Fitting a minibinder to a four-helix bundle

A helical protein surface poses an awkward chemical problem when tyrosines, leucines and alanines lie among charged side chains. A binder has to cover the nonpolar groups without stranding a charge away from water. The target here, a four-helix bundle protein from Myxococcota, offered such a surface to a 66-residue minibinder.

Target sequence: MENQKPGPGPGSYSVAGTGTPTGAEQILFDHEKLEVYVVAREFLEMTYPFLRRKMSRSLREQFERASLSIVANIAEGAGKTSRADKQRLYEIGRGSTTETAALLDAMRSREAIAVEEYQRARSLLIRVKQMLSRLSGPPRST

Starting binder: SLAEDQEDARILEKMIRLLEELAAFFRREGASPATRRFIQDAIEKRRRELRRLRAKIARAEARGDP

A model of the two together, with the target as the first chain:
């Protein structure tokens, strides 16, 4: 017989509970607020050296701004007291991940970064976007 | 709730430490003054939020909320 300890990955949150978040769900969201920052910071630290590679000034400036915005909005959201304000800031951060992904694709397309670097950076960015999507769920305030 | 505020305070404390590490990273990388100011402003803002939250927690504890 198989009694597997389920270790649900952080990626696939199905809505198992119905309706209002429970105390356990609240604790999971609070932990994920910190984890999303850690991964976003790791992305930023990995990709900051890319800005020293040869590329257009416009691409460099856009990437720096968009990638910093991810971390800034996560940090801003953590500091808000209302759930609706937190969700709004996480939504903005998610938009910044989408913009950053397009710019990372442009770096790869122009061969400013190697395929392996691109794949590692993109993998982190996908994780950040998934976490921000969960954190920015539908507004709950009236 | 008091419990939610206490957890938010713990998260902010950890966030501030992580932002300080990021600021050190940017100093080592020679990031522009604008980028370094951006991170410092984020840290200062989180510190102000933490002070307000701690004051809120202290008031709730003084009331003896059950």
């Amino acid at each position: 017989m198989e009694n597997q300890k389920p270790g649900p990955g952080p990626g696939s949150y199905s809505v198992a509970g119905t309706g209002t978040p429970t105390g356990a769900e609240q604790i999971l969201f609070d932990h994920e607020k910190l984890e999303v920052y850690v991964v976003a910071r790791e992305f930023l630290e990995m990709t900051y050296p890319f800005l020293r590679r040869k590329m257009s000034r416009s691409l460099r400036e856009q990437f720096e701004r968009a990638s910093l915005s991810i971390v800034a909005n996560i940090a801003e959201g953590a500091g808000k007291t209302s759930r609706a304000d937190k969700q709004r800031l996480y939504e903005i951060g998610r938009g910044s991940t989408t913009e950053t992904a397009a710019l990372l694709d442009a770096m790869r397309s122009r061969e400013a970064i190697a395929v392996e670097e691109y794949q590692r950076a993109r993998s982190l960015l996908i994780r950040v976007k998934q976490m921000l999507s969960r954190l920015s769920g539908p507004p709950r305030s009236t | 709730s008091l419990a939610e505020d206490q957890e938010d305070a713990r998260i902010l404390e950890k966030m501030i430490r992580l932002l300080e590490e990021l600021a050190a990273f940017f100093r080592r990388e020679g990031a522009s003054p604008a980028t370094r100011r951006f991170i410092q402003d984020a840290i200062e803002k989180r510190r102000r939020e933490l002070r307000r939250l701690r004051a809120k927690i202290a008031r709730a504890e003084a009331r003896g909320d059950p």

No experiment stands behind the structures or binding outcomes described here; all are computed predictions. Each trial made substitutions in the template, the best binder so far, and was compared with it.

Trial 1 made M15A in the binder's first helix and was predicted to impair binding. Methionine had rested against target Y37 and A75, whereas alanine reached only Y37. Binder L19 also stopped packing against Y37, and binder R46 lost its salt bridge to target E76, so the cost may have extended beyond the shortened side chain.

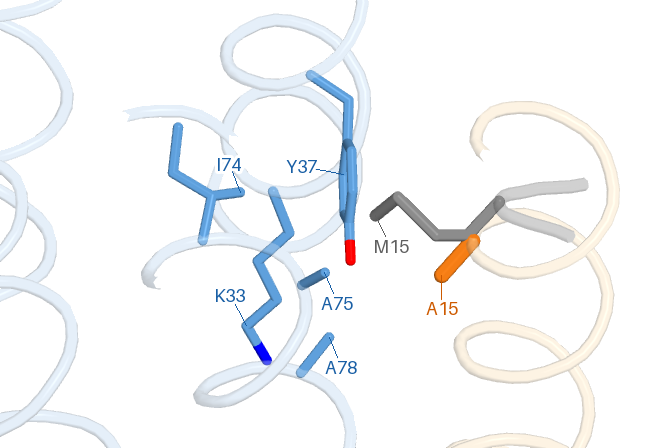
M15A near target Y37 and A75, with the old side chain in gray, the new one in orange and target residues in blue. These views use one predicted model apiece and draw its polar contacts as dashes; the text goes by what most predictions agree on, which may be fewer bonds.

Trial 2 combined R17P/R46N/A55R, and predicted binding was improved. On the second helix, asparagine 46 kept arginine's hydrogen bond to the backbone of target A75 but gave up the packing there and the salt bridge to target E76. Positions 17 and 55 had no lasting contact before or after. Elsewhere, binder D8 paired with target K86, while binder L12 and M15 gained packing against target G79 and A78, respectively. No single substitution could be credited, and all three entered the template.

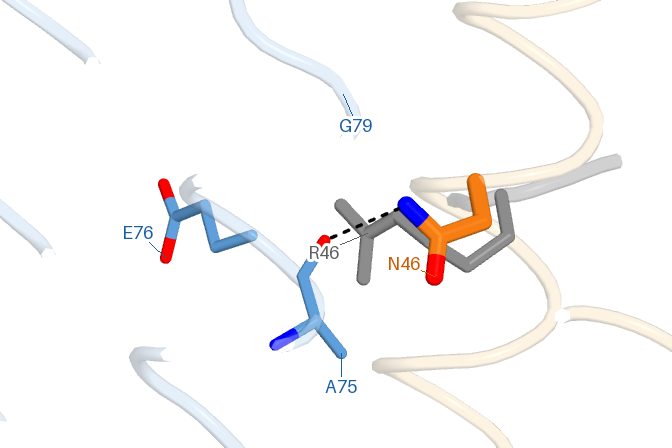
R46N beside target A75, E76 and G79.

Trial 3, I11A, gave what was expected to be a weaker binder. Isoleucine on the first helix had leaned against target K33, whose long hydrocarbon stem can serve as a nonpolar surface. Alanine made no consistent contact, and binder N46 lost its hydrogen bond to the target A75 backbone.

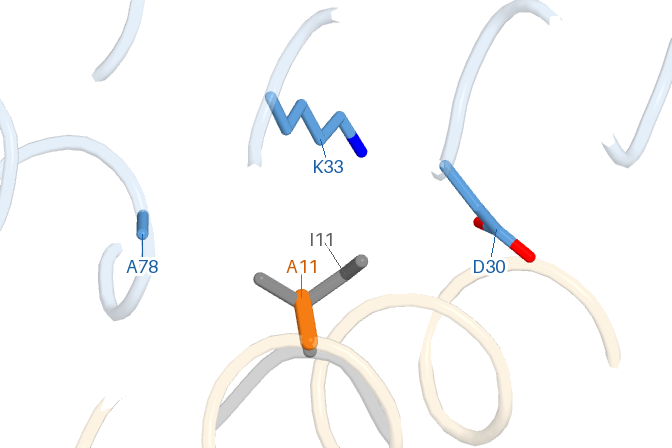
I11A near target D30, K33 and A78.

With M15E/N46Y/E49K in trial 4, predicted binding was sharply reduced. No reliable bound arrangement emerged. In the template, these positions had met target Y37, A75, A78 and G79, an uncharged patch. A carboxylate at 15 or a bulky ring at 46 could plausibly have disrupted it, but the effects could not be separated.

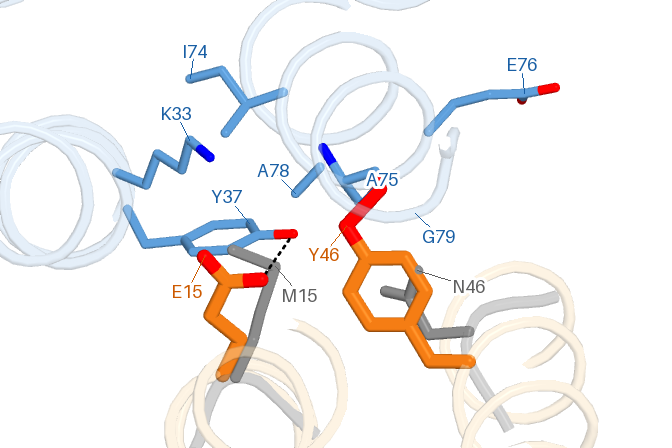
M15E and N46Y among target Y37, A75, E76, A78 and G79.

Trial 5 tested E49A on the second helix and was predicted to improve binding. Both residues lay against target G79. Glycine offers no side chain for a glutamate to pair with, so alanine may have supplied the same contact without the cost of holding a charge near the interface. E49A was carried forward.

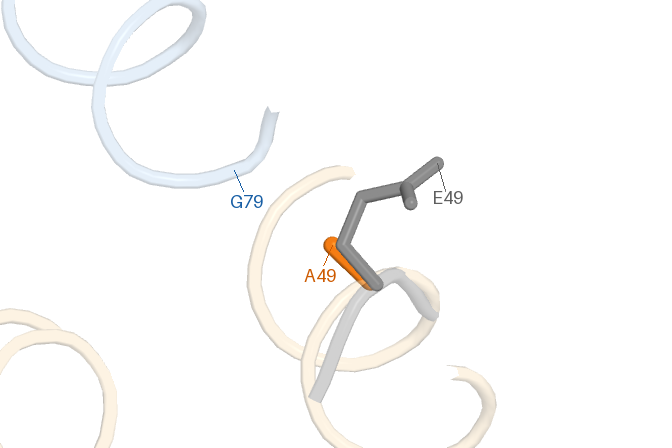
E49A opposite target G79.

L19V, in trial 6, left predicted binding essentially unchanged. Leucine on the first helix had touched target Y37 and A75 and made a hydrogen bond to Y37 involving the backbone. The shorter valine retained only the Y37 packing, which apparently sufficed. The template kept leucine.

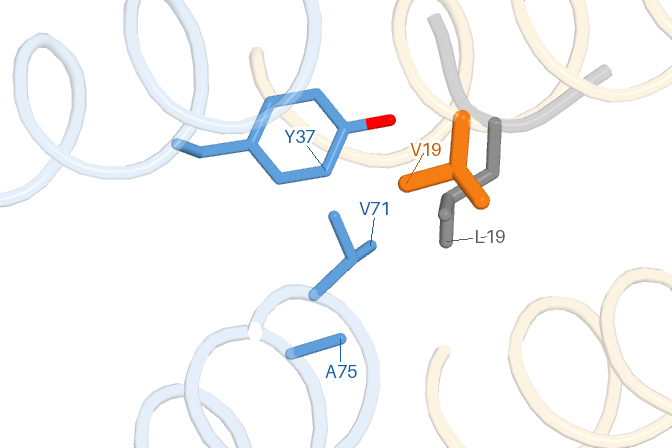
L19V near target Y37, V71 and A75.

Trial 7 returned to I11A, now alongside A49, and predicted binding was reduced. Once more the contact with target K33 vanished. The same result in two templates suggested that this position needed more nonpolar reach than a methyl group provides.

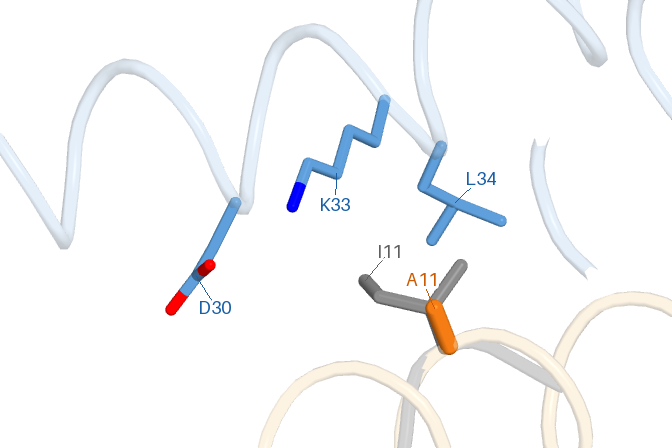
I11A with target D30, K33 and L34.

Trial 8 reversed a charge on the first helix with K14E, with little effect on predicted binding. Both side chains lay against target L34. That contact probably used their methylene groups, leaving the sign of the charge unimportant. Lysine stayed.

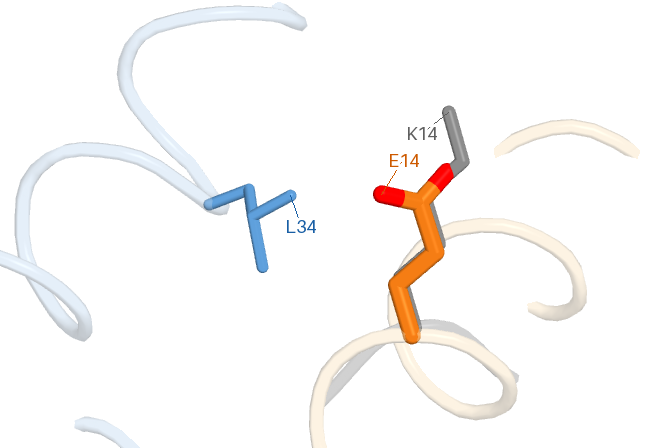
K14E beside target L34.

K14R/L22E/K56R, in trial 9, was predicted to impair binding severely. The variant could not be placed on the target with confidence. Two substitutions preserved positive charge, one at a position without steady contact. L22E instead put a carboxylate where leucine had packed against target R41, making it the likeliest culprit despite the nearby opposite charge, though it was not tested alone.

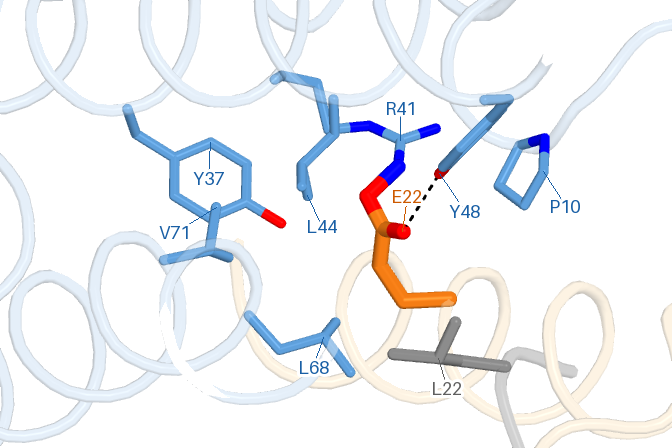
L22E near target Y37, R41, L44 and L68.

Trial 10 revisited M15A, and the variant was expected to be a stronger binder. Alanine kept the contact with target Y37 and gave up methionine's contacts with A75 and A78. Binder L18 lost its hold on Y37, and binder L19 lost its hydrogen bond there. In exchange, binder N46 formed a hydrogen bond to Y37, binder I11 reached target L34, and binder F38 reached target S69.

The same substitution had been unfavorable in trial 1, before the template acquired R17P/R46N/A55R/E49A. One reading is that a small residue at 15 paid off only when its surroundings, perhaps N46 especially, could settle around the target tyrosine. M15A joined the template.

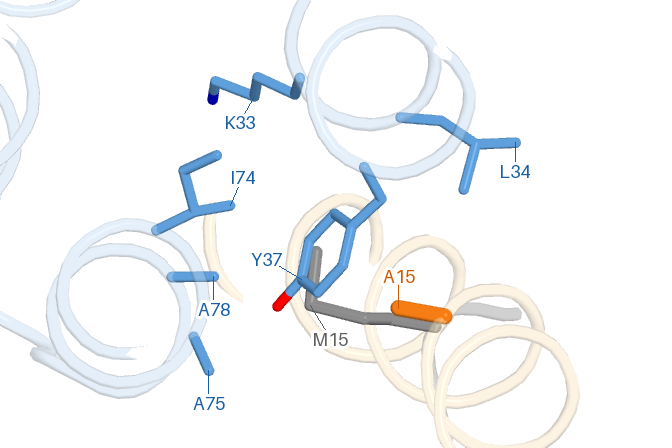
M15A among target L34, Y37, A75 and A78.

A15P followed in trial 11 and was predicted to impair binding. The binder shifted, moving position 15 from target Y37 to A75, E76 and G79. Binder D8 lost its salt bridges to target K33 and K86, and binder I11 left K33 for target G79 and T81. Proline lacks the amide hydrogen used in helical bonding and may have distorted this stretch at the interface.

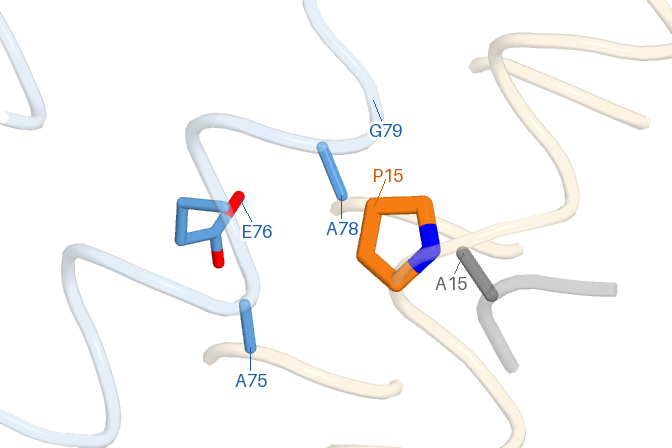
A15P near target A75, E76 and G79, with the old binder superimposed on the new pose.

In trial 12, A15S/L22A/E29R produced what was expected to be a much weaker binder. There was no dependable pose to inspect. The substitutions put a hydroxyl near target Y37, removed most of a leucine that had covered target R41, L44 and E45, and replaced the salt-bridge partner of target R52 with a like charge. Any of these could have contributed.

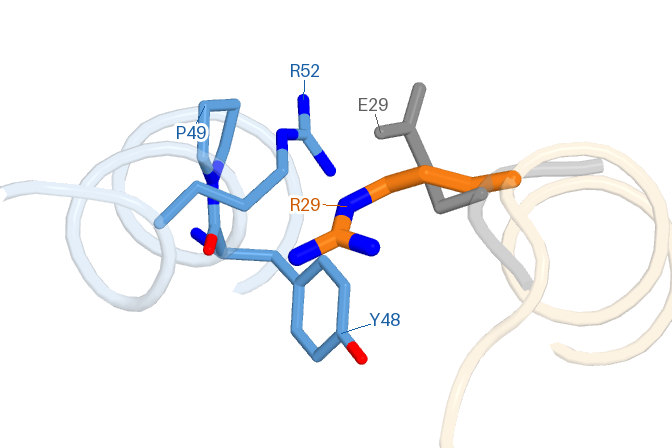
E29R near target Y48 and R52, with the variant superimposed on the template's pose.

Trial 13 made E7K near the start of the first helix, and predicted binding was about the same. A close approach of like charges with target D30 became a salt bridge, while binder I11 lost contact with target L34. That loss may have offset the gain, or the ion pair may have been worth little in water. E7K was not kept.

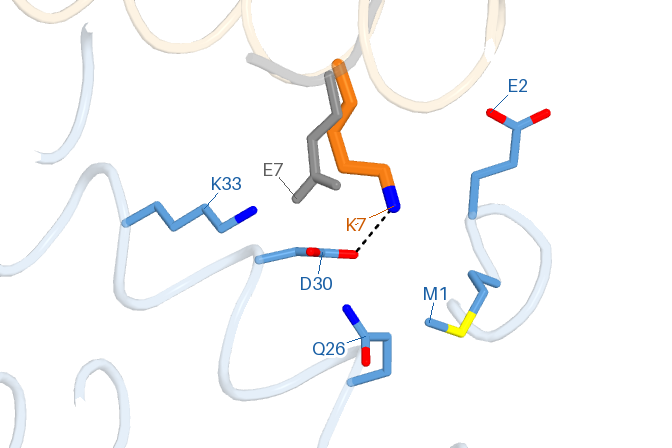
E7K near target Q26, D30 and K33.

For K14R/A15Y/E29M in trial 14, predicted binding fell steeply. Arginine 14 still touched target L34. Tyrosine 15 formed a hydrogen bond to the target K33 backbone and spread across K33, L34, Y37, I74, A75 and A78. Methionine 29 kept the packing on target Y48 but traded the R52 salt bridge for a backbone hydrogen bond. The binder shifted, and its D8, I11 and E21 lost contacts with target K33, L34 and R41, respectively. The ring may have gained its contacts by displacing the helix.

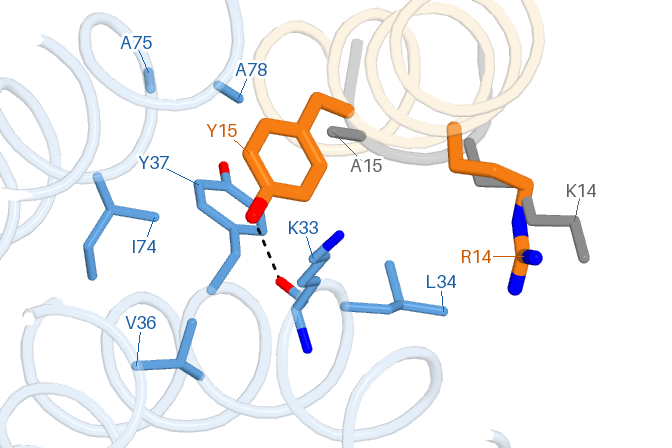
A15Y and K14R near target K33, L34, Y37, I74, A75 and A78.

Trial 15, E7R/A15Y/L22I, was predicted to impair binding greatly. Arginine 7 paired with target D30, and isoleucine 22 kept target R41 and L44 but lost E45. Tyrosine 15 again made broad contact, and binder L18 and L19 regained interactions with target Y37. Binder N46, however, lost its hydrogen bonds to target Y37 and A75. Crowding by the ring would fit both A15Y variants, although neither isolated it.

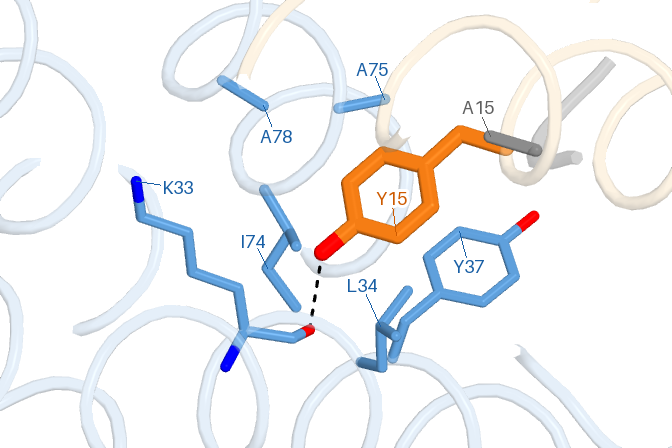
A15Y among target K33, L34, Y37, I74, A75 and A78.

Trial 16 made F25L in the first helix, and predicted binding was greatly reduced. Phenylalanine had contacted target E45 and Y48, but leucine reached only E45. The pose moved, with binder L12 leaving target A78 and binder L18 replacing E21 against target R41. The aromatic contact with Y48 appeared to help position the whole helix.

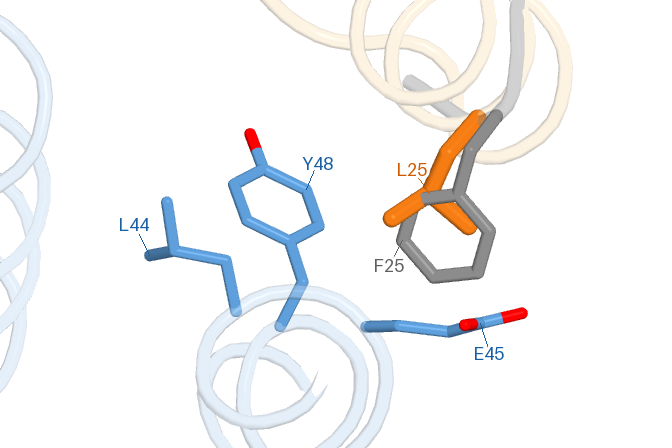
F25L beside target L44, E45 and Y48.

A42L, in trial 17, made no appreciable difference to predicted binding. Alanine on the second helix had only grazed target A75, whereas leucine met V71, A72 and A75. Meanwhile, binder T35 lost target L68 and binder F38 lost target S69, so the packing seemed to be redistributed with no net benefit. Alanine remained.

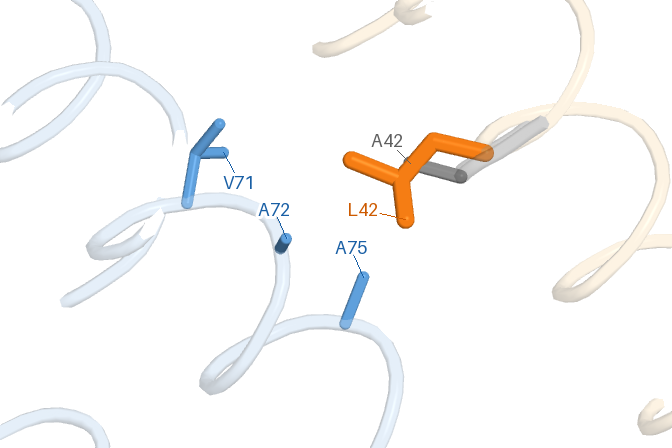
A42L facing target V71, A72 and A75.

Trial 18 combined E29L/T35M/L53D, which was expected to give a far weaker binder. It adopted a different pose. Leucine 29 still touched target Y48 but could not form the salt bridge to R52. Methionine 35, on the second helix, lay against target E64, R65 and L68 without threonine's hydrogen bond to E64. Position 53 had no lasting contact in either form. Losing the polar links may have let the binder slip, though no one substitution could be blamed.

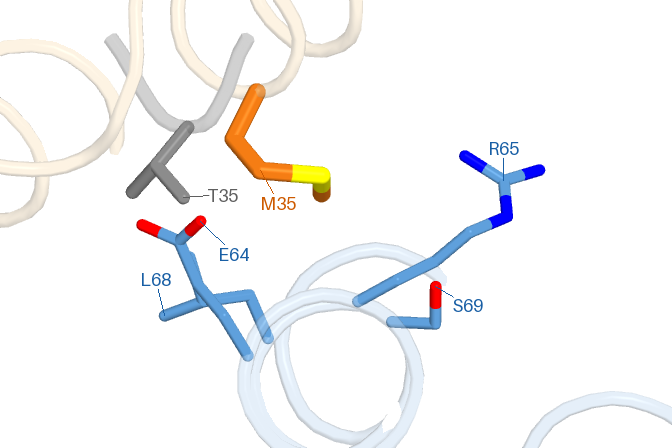
T35M near target E64, R65, L68 and S69.

The best design was the template from trial 10, carrying M15A/R17P/R46N/E49A/A55R. Its predicted binding was greatly improved over the start, and its interface was modelled with confidence.

Final binder: SLAEDQEDARILEKAIPLLEELAAFFRREGASPATRRFIQDAIEKNRRALRRLRRKIARAEARGDP

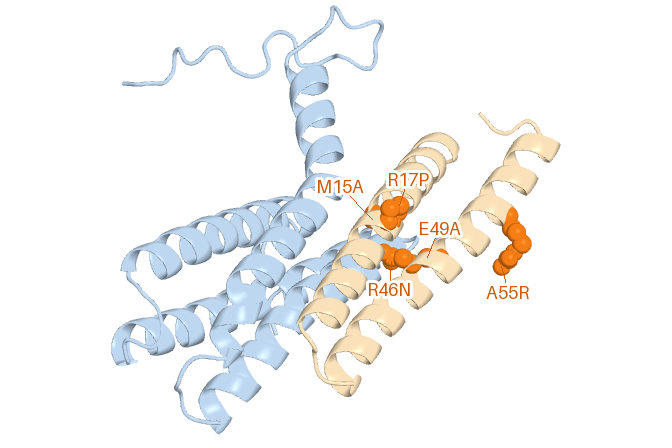
The final complex, with the target in pale blue, the binder in pale orange and side chains that differ from the start as orange spheres.

The predictions favored a binder with substantial nonpolar side chains in particular places: an aromatic ring at 25 against target Y48 and isoleucine at 11 against target K33 and L34. Shrinking either was unfavorable. Leucine at 22 over target R41 and L44 also looked worth keeping, though it was only changed in combinations. Binder F26 and F38 covered target L68 but were never varied.

Around target Y37, A75 and G79, the predictions favored compact, uncharged residues: alanine at 49, asparagine hydrogen bonding from 46, and alanine at 15 once the other retained substitutions were present. They argued against proline at 15 and, less directly, against tyrosine or glutamate there. Evidence from combined substitutions also supported keeping binder E29 paired with target R52 and binder T35 with target E64. Charge reversal at 7 or 14, valine at 19 and leucine at 42 were tolerated but brought no predicted gain.